Engineer: The target is a bacterial DUF1905 domain-containing protein.

Target sequence: MQTSSSHEAHSFGFTGEVWRWESEKASWFFVTLPIETAEQIRFFFPLRRGFGSIPVQVQIGSSCWKTSIFPDKKSGSFILPLKAPVRTKEGFGEGDDISVEVTVSP

Starting nanobody: QVQLQESGGGLVQAGGSLRLSCAVSGITFSDYDMYWYRQAPGKQRELVAIIDDKGSPFYADSAKGRFTISRDNTKNTVYLQMDNLKPEDTAVYYCNAEYGIDAYWGQGTQVTVSS

A model of the two together, with the target as the first chain:
Amino acid sequence: MQTSSSHEAHSFGFTGEVWRWESEKASWFFVTLPIETAEQIRFFFPLRRGFGSIPVQVQIGSSCWKTSIFPDKKSGSFILPLKAPVRTKEGFGEGDDISVEVTVSP
Amino acid sequence: QVQLQESGGGLVQAGGSLRLSCAVSGITFSDYDMYWYRQAPGKQRELVAIIDDKGSPFYADSAKGRFTISRDNTKNTVYLQMDNLKPEDTAVYYCNAEYGIDAYWGQGTQVTVSS
């Protein structure tokens, strides 16, 4: 049920290329949000500025889950981690383009 | 009641080491991804490291090669070993626990690195 108290939640759709971060002990996979998407998130949720991460709900294909996006100095945007169960279920990996919907709540 | 309590901060000379701990109670710790963040005066809070529920670590560029995150699920504790400390590492360090929509923060521990 939607009420006026929750009308500020907003969804942002984008495509991005999956990239890999690697160390001796682990690989992590990410997608970087386009800069215009990051600017929209900052515009709609200015009270989220100053935090190290923003909690989000993510939809990719049939997978829907909750995680956080993290500011990334190199891009000026956010990075979204892509955990192994989602990558396996949806059949994507490093170098693939994916369509993502991110929902931010106030 | 959920509690995250950081410890292990303090004053250290450049080139030194500190080990931070964050003891967690009131949750099923093994389900949670654990995070270390830091915030220097006048700066935004920034991610330092993540360790997921499977023990797989991730490091921000500022931490890679110098810091090591680990967890001990039998003690409900996450650690940050900080080596080769620099004055730029001076900050309040925060522990954070996340699972689904649940997110919990500690009160922080001060790390001060003198040159």
């Amino acid at each position: 049920m939607q009420t006026s108290s929750s009308h500020e939640a907003h969804s942002f759709g984008f495509t991005g290329e999956v990239w890999r971060w690697e160390s001796e002990k682990a690989s992590w996979f990410f997608v970087t949000l386009p800069i215009e998407t990051a600017e929209q998130i900052r515009f709609f949720f200015p009270l989220r500025r100053g935090f190290g991460s923003i909690p989000v709900q993510v939809q990719i294909g049939s997978s829907c889950w909750k995680t956080s996006i993290f500011p990334d100095k190199k891009s000026g945007s956010f990075i979204l981690p892509l955990k192994a169960p989602v990558r396996t279920k949806e059949g994507f990996g490093e170098g693939d383009d994916i369509s993502v919907e991110v929902t931010v709540s106030p | 009641q959920v509690q995250l309590q950081e410890s292990g901060g303090g004053l250290v000379q450049a080139g030194g080491s500190l080990r931070l701990s964050c003891a967690v109670s009131g949750i099923t710790f093994s389900d949670y991804d654990m995070y270390w963040y830091r915030q220097a005066p006048g700066k935004q809070r920034e991610l330092v490291a993540i360790i997921d529920d499977k023990g797989s670590p991730f490091y921000a560029d500022s931490a890679k090669g110098r810091f090591t995150i680990s967890r001990d699920n039998t003690k409900n504790t996450v650690y940050l070993q900080m080596d080769n400390l620099k004055p730029e590492d001076t900050a309040v360090y925060y522990c954070n626990a996340e699972y689904g929509i649940d997110a919990y923060w500690g009160q922080g521990t001060q790390v001060t690195v003198s040159s």

Analyst: All structures and binding effects discussed here are computed predictions, not measurements.

Engineer: Numbering each chain sequentially, what does F58L in the binder's CDR2 do?

Analyst: Predicted affinity is far lower. Phe58 rests against the target's Trp21, Trp28 and Phe30, an aromatic patch on its strands, and with leucine no reliable complex emerges. Leucine is also hydrophobic, so the missing ingredient is probably the broad, flat ring.

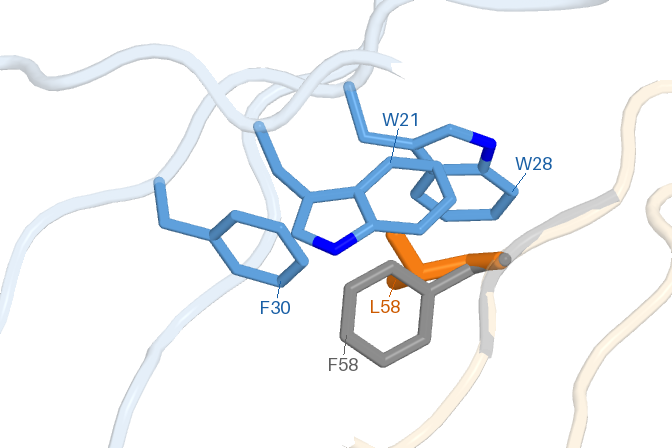
F58L overlaid on the earlier pose, with the old side chain gray, the new one orange, and target Trp21, Trp28 and Phe30 blue. Here and below, any dashes link polar atoms that lie close in one sampled model; some don't hold up in repeat predictions, and the text doesn't count them.

Engineer: What about D52S in CDR2 with E98H in CDR3?

Analyst: That design is much less likely to bind, by the model. Binder Asp52 touches target Trp28, and Glu98 hydrogen-bonds to target Ser68. With both acids replaced, the binder's placement is uncertain, and either change could be responsible.

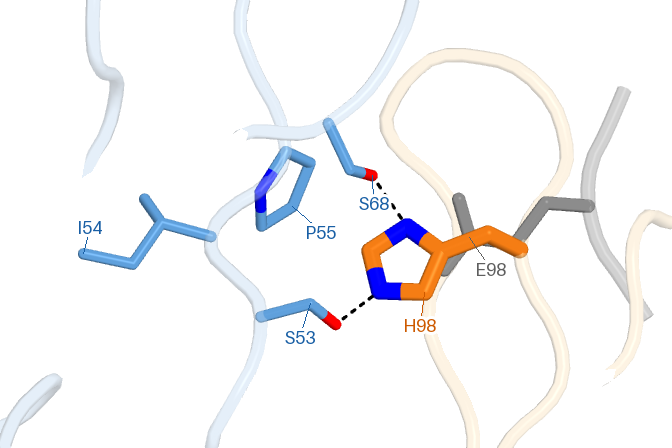
E98H beside target Ser53, Ile54, Pro55 and Ser68.

Engineer: And S56W with F58M, both in CDR2?

Analyst: They are predicted to be very damaging. The binder gives up Ser56's hydrogen bond to target Trp28 along with the ring at 58, and finds no convincing fit. Flexible methionine may be a poor substitute for that ring.

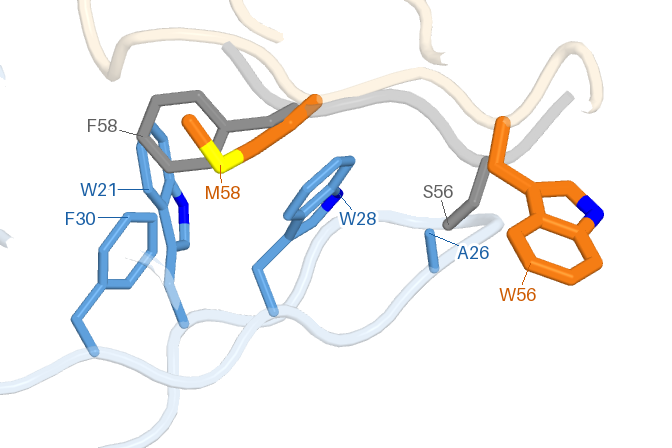
F58M and S56W near target Trp21, Ala26, Trp28 and Phe30.

Engineer: Suppose the pair is S56G and F58L.

Analyst: It is predicted to bind far more weakly. Glycine removes the hydroxyl that reaches target Trp28, and the binding mode is unresolved, just as with leucine alone.

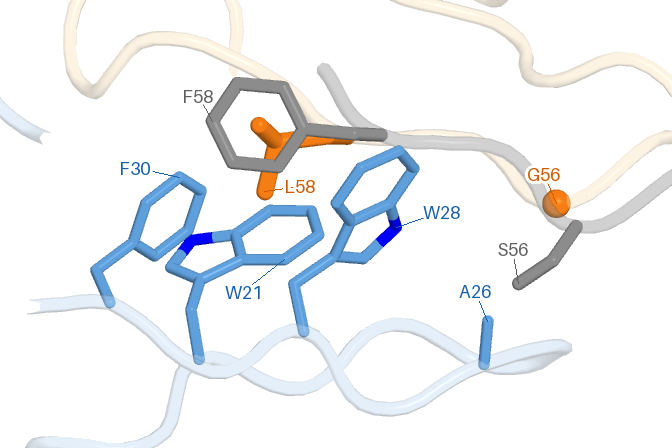
F58L and S56G with target Trp21, Ala26, Trp28 and Phe30.

Engineer: How does Y59F, also in CDR2, fare?

Analyst: It is predicted to be tolerated, with no clear gain, so the starting design remains the current lead. Phe59 still lies against target Trp21 and adds a backbone hydrogen bond to it, while binder Tyr37 loses its packing against target Ser53. The hydroxyl at 59 seems dispensable.

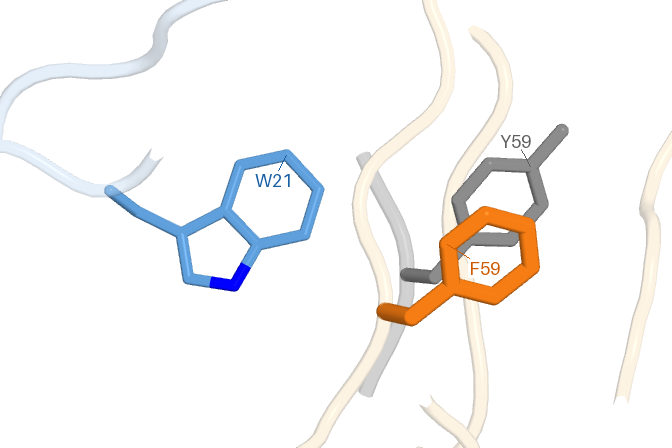
Y59F beside target Trp21.

Engineer: What if Y59F comes with F58Q?

Analyst: Predicted affinity drops sharply, and the model cannot place the binder with confidence. Since Y59F alone is neutral, the likely cause is polar glutamine replacing the ring against the target's aromatic patch.

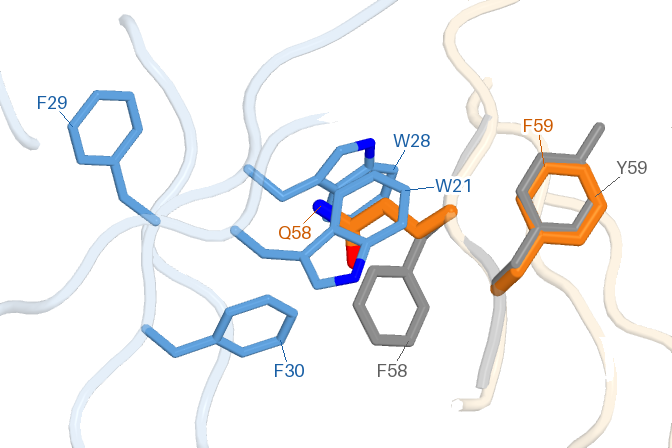
F58Q and Y59F on the earlier pose, with target Trp21, Trp28, Phe29 and Phe30.

Engineer: Take S56I with F58R.

Analyst: By the model, binding is far less likely, and no dependable arrangement appears. Isoleucine cannot keep serine's hydrogen bond to target Trp28, and arginine brings charge to a hydrophobic surface. Both could contribute.

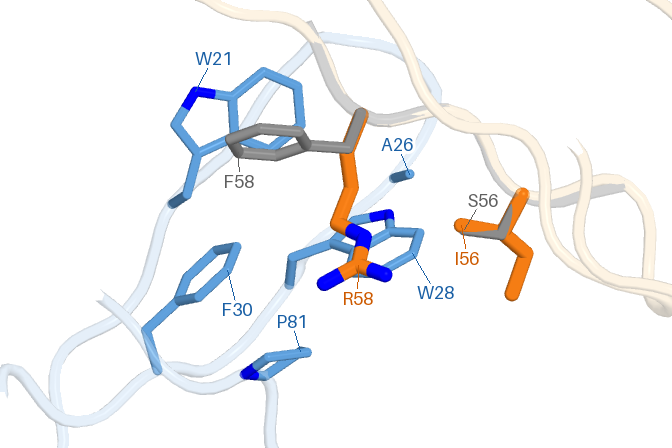
F58R and S56I on the earlier pose, near target Trp21, Trp28 and Phe30.

Engineer: What happens with F58Y plus I101A in CDR3?

Analyst: This design is predicted to bind more tightly and becomes the current lead. Tyr58 keeps the contacts with target Trp21, Trp28 and Phe30. Ala101 only grazes target Lys66, which isoleucine packs against, and binder Tyr37 loses its packing against target Ser53. These contacts don't explain the gain, and neither change can be credited alone.

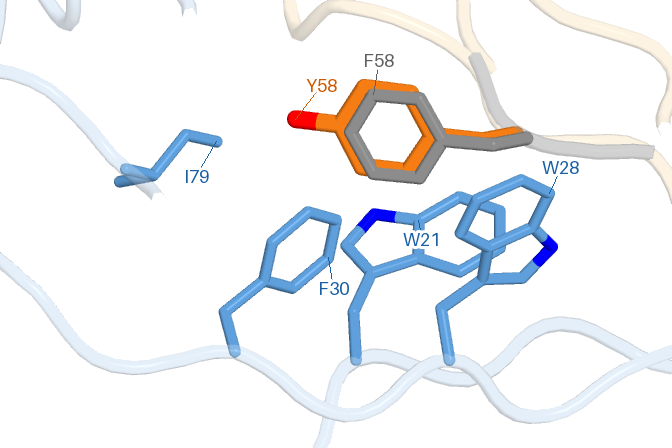
F58Y among target Trp21, Trp28, Phe30 and Ile79.

Engineer: From there, what do Y58D and Y59R do?

Analyst: They are predicted to be severely damaging, leaving no credible complex. Two binder rings that meet target Trp21 become charged groups, which presumably suit the aromatic patch poorly.

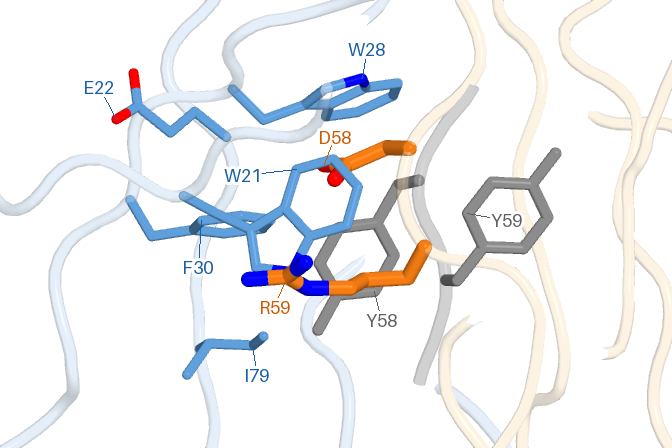
Y58D and Y59R on the earlier pose, near target Trp21, Glu22, Trp28 and Phe30.

Engineer: And G100I in CDR3?

Analyst: Predicted affinity is lower. Isoleucine packs against target Lys66, which glycine hardly reaches, so extra contact is no guarantee of improvement. Perhaps the loop needs glycine's backbone freedom.

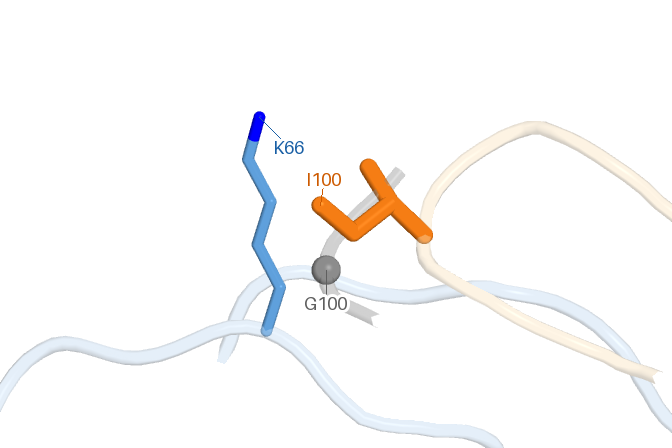
G100I beside target Lys66.

Engineer: What does Y35M in CDR1 give?

Analyst: It is predicted to be advantageous and joins the current lead. Like tyrosine, methionine sits against target Phe70, and its flexible chain may fit that ring better. The contacts alone don't show why, since hydrogen bonds from binder Tyr37 to target Ser53 and binder Ser56 to target Trp28 disappear.

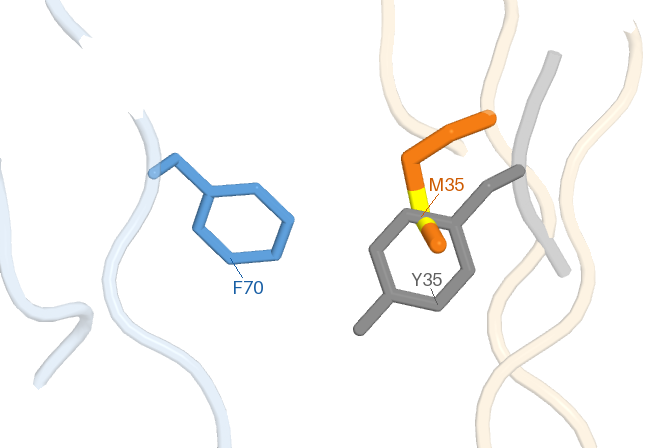
Y35M next to target Phe70.

Engineer: How about D33E in CDR1 together with Y59M?

Analyst: Predicted affinity is higher, and both changes carry forward. Glu33 keeps the salt bridge to target Lys83 with a longer reach. Met59 stays against target Trp21 and adds a backbone hydrogen bond to it, while the binder's framework Trp105 gains contact with target Gly52. The benefit could come from either change.

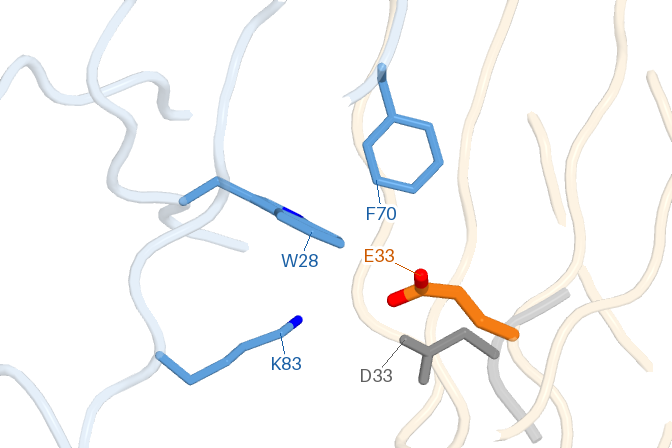
D33E with target Trp28, Phe70 and Lys83.

Engineer: What follows from Y58P with E98R?

Analyst: The design is far less likely to bind, by the model, and has no trustworthy orientation. In the current lead, Tyr58 covers the aromatic patch and target Ile79, while Glu98 hydrogen-bonds to target Ser53 and Ser68. Proline removes the aromatic ring and arginine reverses the charge, so both sites may suffer.

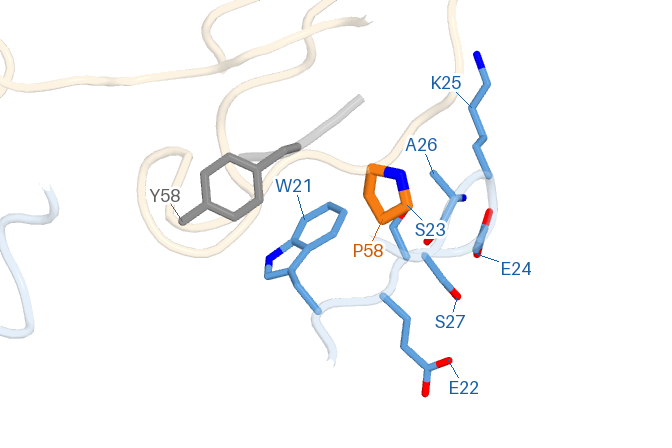
Y58P on the earlier pose, alongside target Trp21 through Ser27.

Engineer: And P57F with M59E, in CDR2?

Analyst: That pair is predicted to bind more weakly. Phe57 keeps proline's contacts with target Lys25, Ala26 and Trp28 and adds Trp21 and Ser23. Glu59 retains methionine's contacts, and binder Ser56 regains its hydrogen bond. Nothing there explains the loss, though giving up proline's rigidity or putting charge beside target Trp21 might.

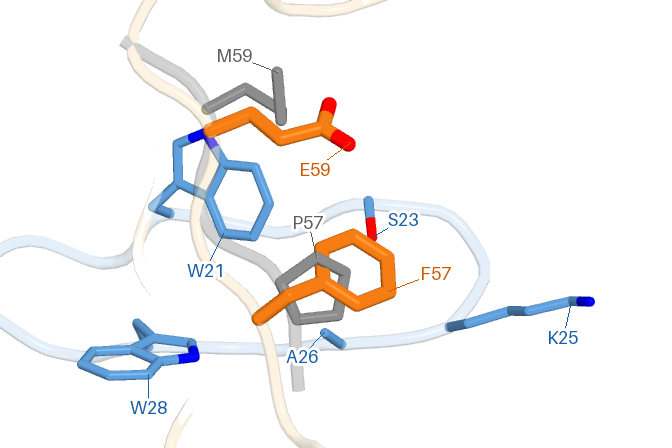
P57F and M59E near target Trp21, Ser23, Lys25, Ala26 and Trp28.

Engineer: How do S56D and Y58W compare with the current lead?

Analyst: Predicted affinity falls. Asp56 meets target Ala26, which serine only brushes, but binder Pro57 loses that contact. Trp58 still covers the aromatic patch, though no longer target Ile79. The larger ring may fit less well, but its effect is not isolated.

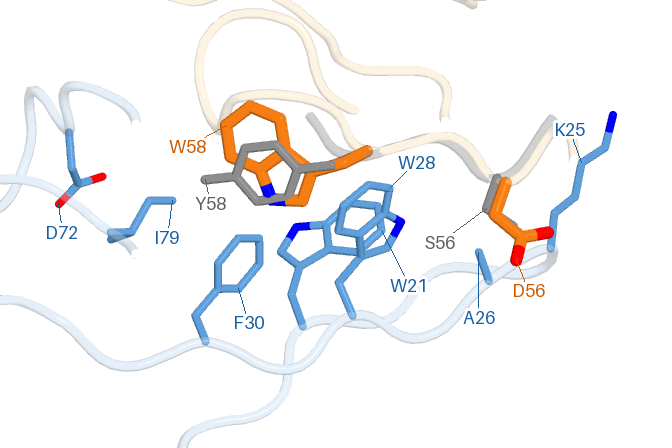
Y58W and S56D near target Trp21, Ala26, Trp28, Phe30 and Ile79.

Engineer: What about D52Q with Y58F?

Analyst: This design is predicted to bind much more weakly. Phe58 keeps all of tyrosine's packing partners. Gln52 still touches target Trp28 but lacks the salt bridge to target Lys83 that Asp52 makes in the current lead. Losing that charge pair is a plausible cause, although tyrosine's hydroxyl may also matter.

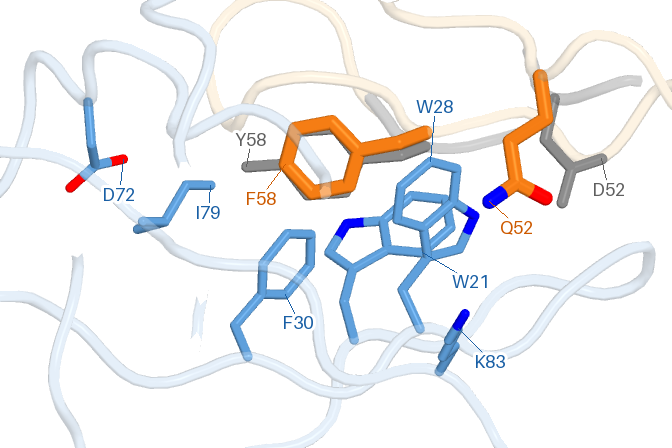
Y58F and D52Q near target Trp21, Trp28, Phe30, Ile79 and Lys83.

Engineer: Consider I50Y and P57R, both in CDR2.

Analyst: They are predicted to be highly damaging, with no well-defined complex. Binder Ile50 nestles against target Trp28 and Phe70, where tyrosine may be too bulky. Replacing Pro57 could also loosen the backbone that hydrogen-bonds to target Trp28.

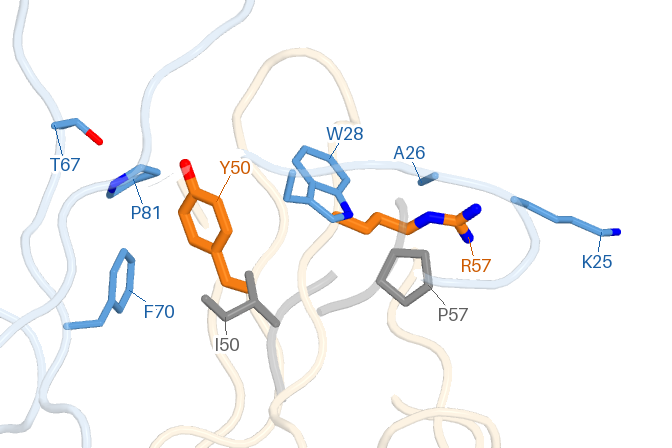
P57R and I50Y near target Lys25, Ala26, Trp28 and Phe70.

Engineer: And S56N by itself?

Analyst: Predicted affinity is about unchanged, so the current lead stays. Asparagine rests against target Ala26, whereas serine only skims Ala26 and Trp28. This suggests that position 56 is peripheral.

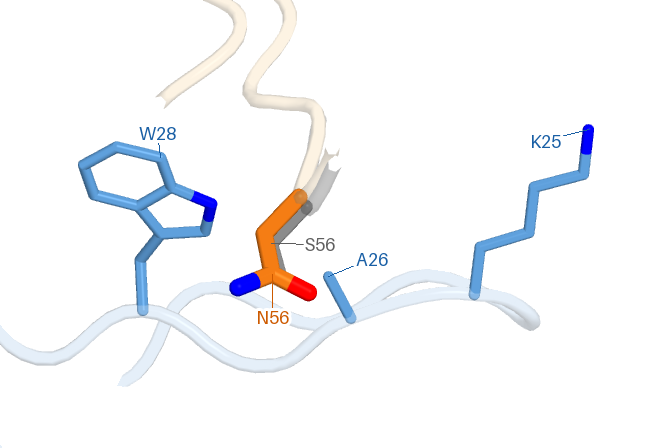
S56N beside target Lys25, Ala26 and Trp28.

Engineer: Which design is best overall?

Analyst: The one carrying D33E, Y35M, F58Y, Y59M and I101A, which is predicted to bind far more tightly than the start and has a confidently modelled interface.

Final sequence: QVQLQESGGGLVQAGGSLRLSCAVSGITFSDYEMMWYRQAPGKQRELVAIIDDKGSPYMADSAKGRFTISRDNTKNTVYLQMDNLKPEDTAVYYCNAEYGADAYWGQGTQVTVSS

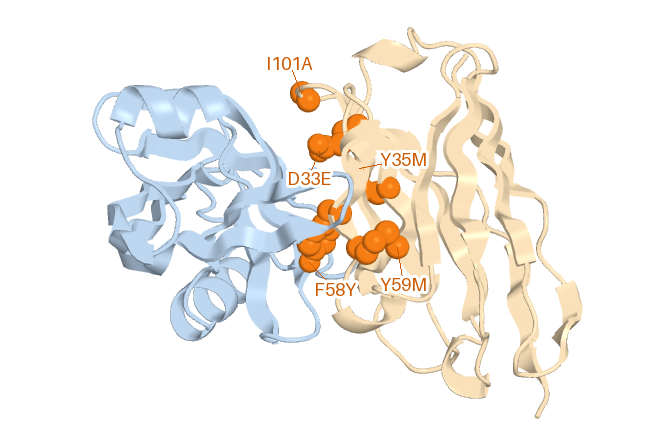
The final complex, with the target pale blue, the binder pale orange, and side chains that differ from the start as orange spheres.

Engineer: What does this target want from a binder?

Analyst: The predictions favor an aromatic ring at binder position 58, tyrosine in the best design, against target Trp21, Trp28, Phe30 and Ile79. Beside it, Pro57 and Met59 supply packing and backbone hydrogen bonds. Around target Phe70, they favor medium-sized hydrophobic side chains: the binder's Met35, Leu47 and Ile50.

They also favor keeping acids at binder positions 33 and 52 for target Lys83, and Glu98 for target Ser53 and Ser68, although those positions only change in pairs with others. The binder's framework residues Tyr37, Glu46, Lys64 and Trp105 add contacts, but like Leu47 they are never varied.

By the model, the main thing to avoid is a nonaromatic residue at 58. More tentatively, avoid removing those acids or adding bulk at 50, 57 or 100, even where it creates more contact.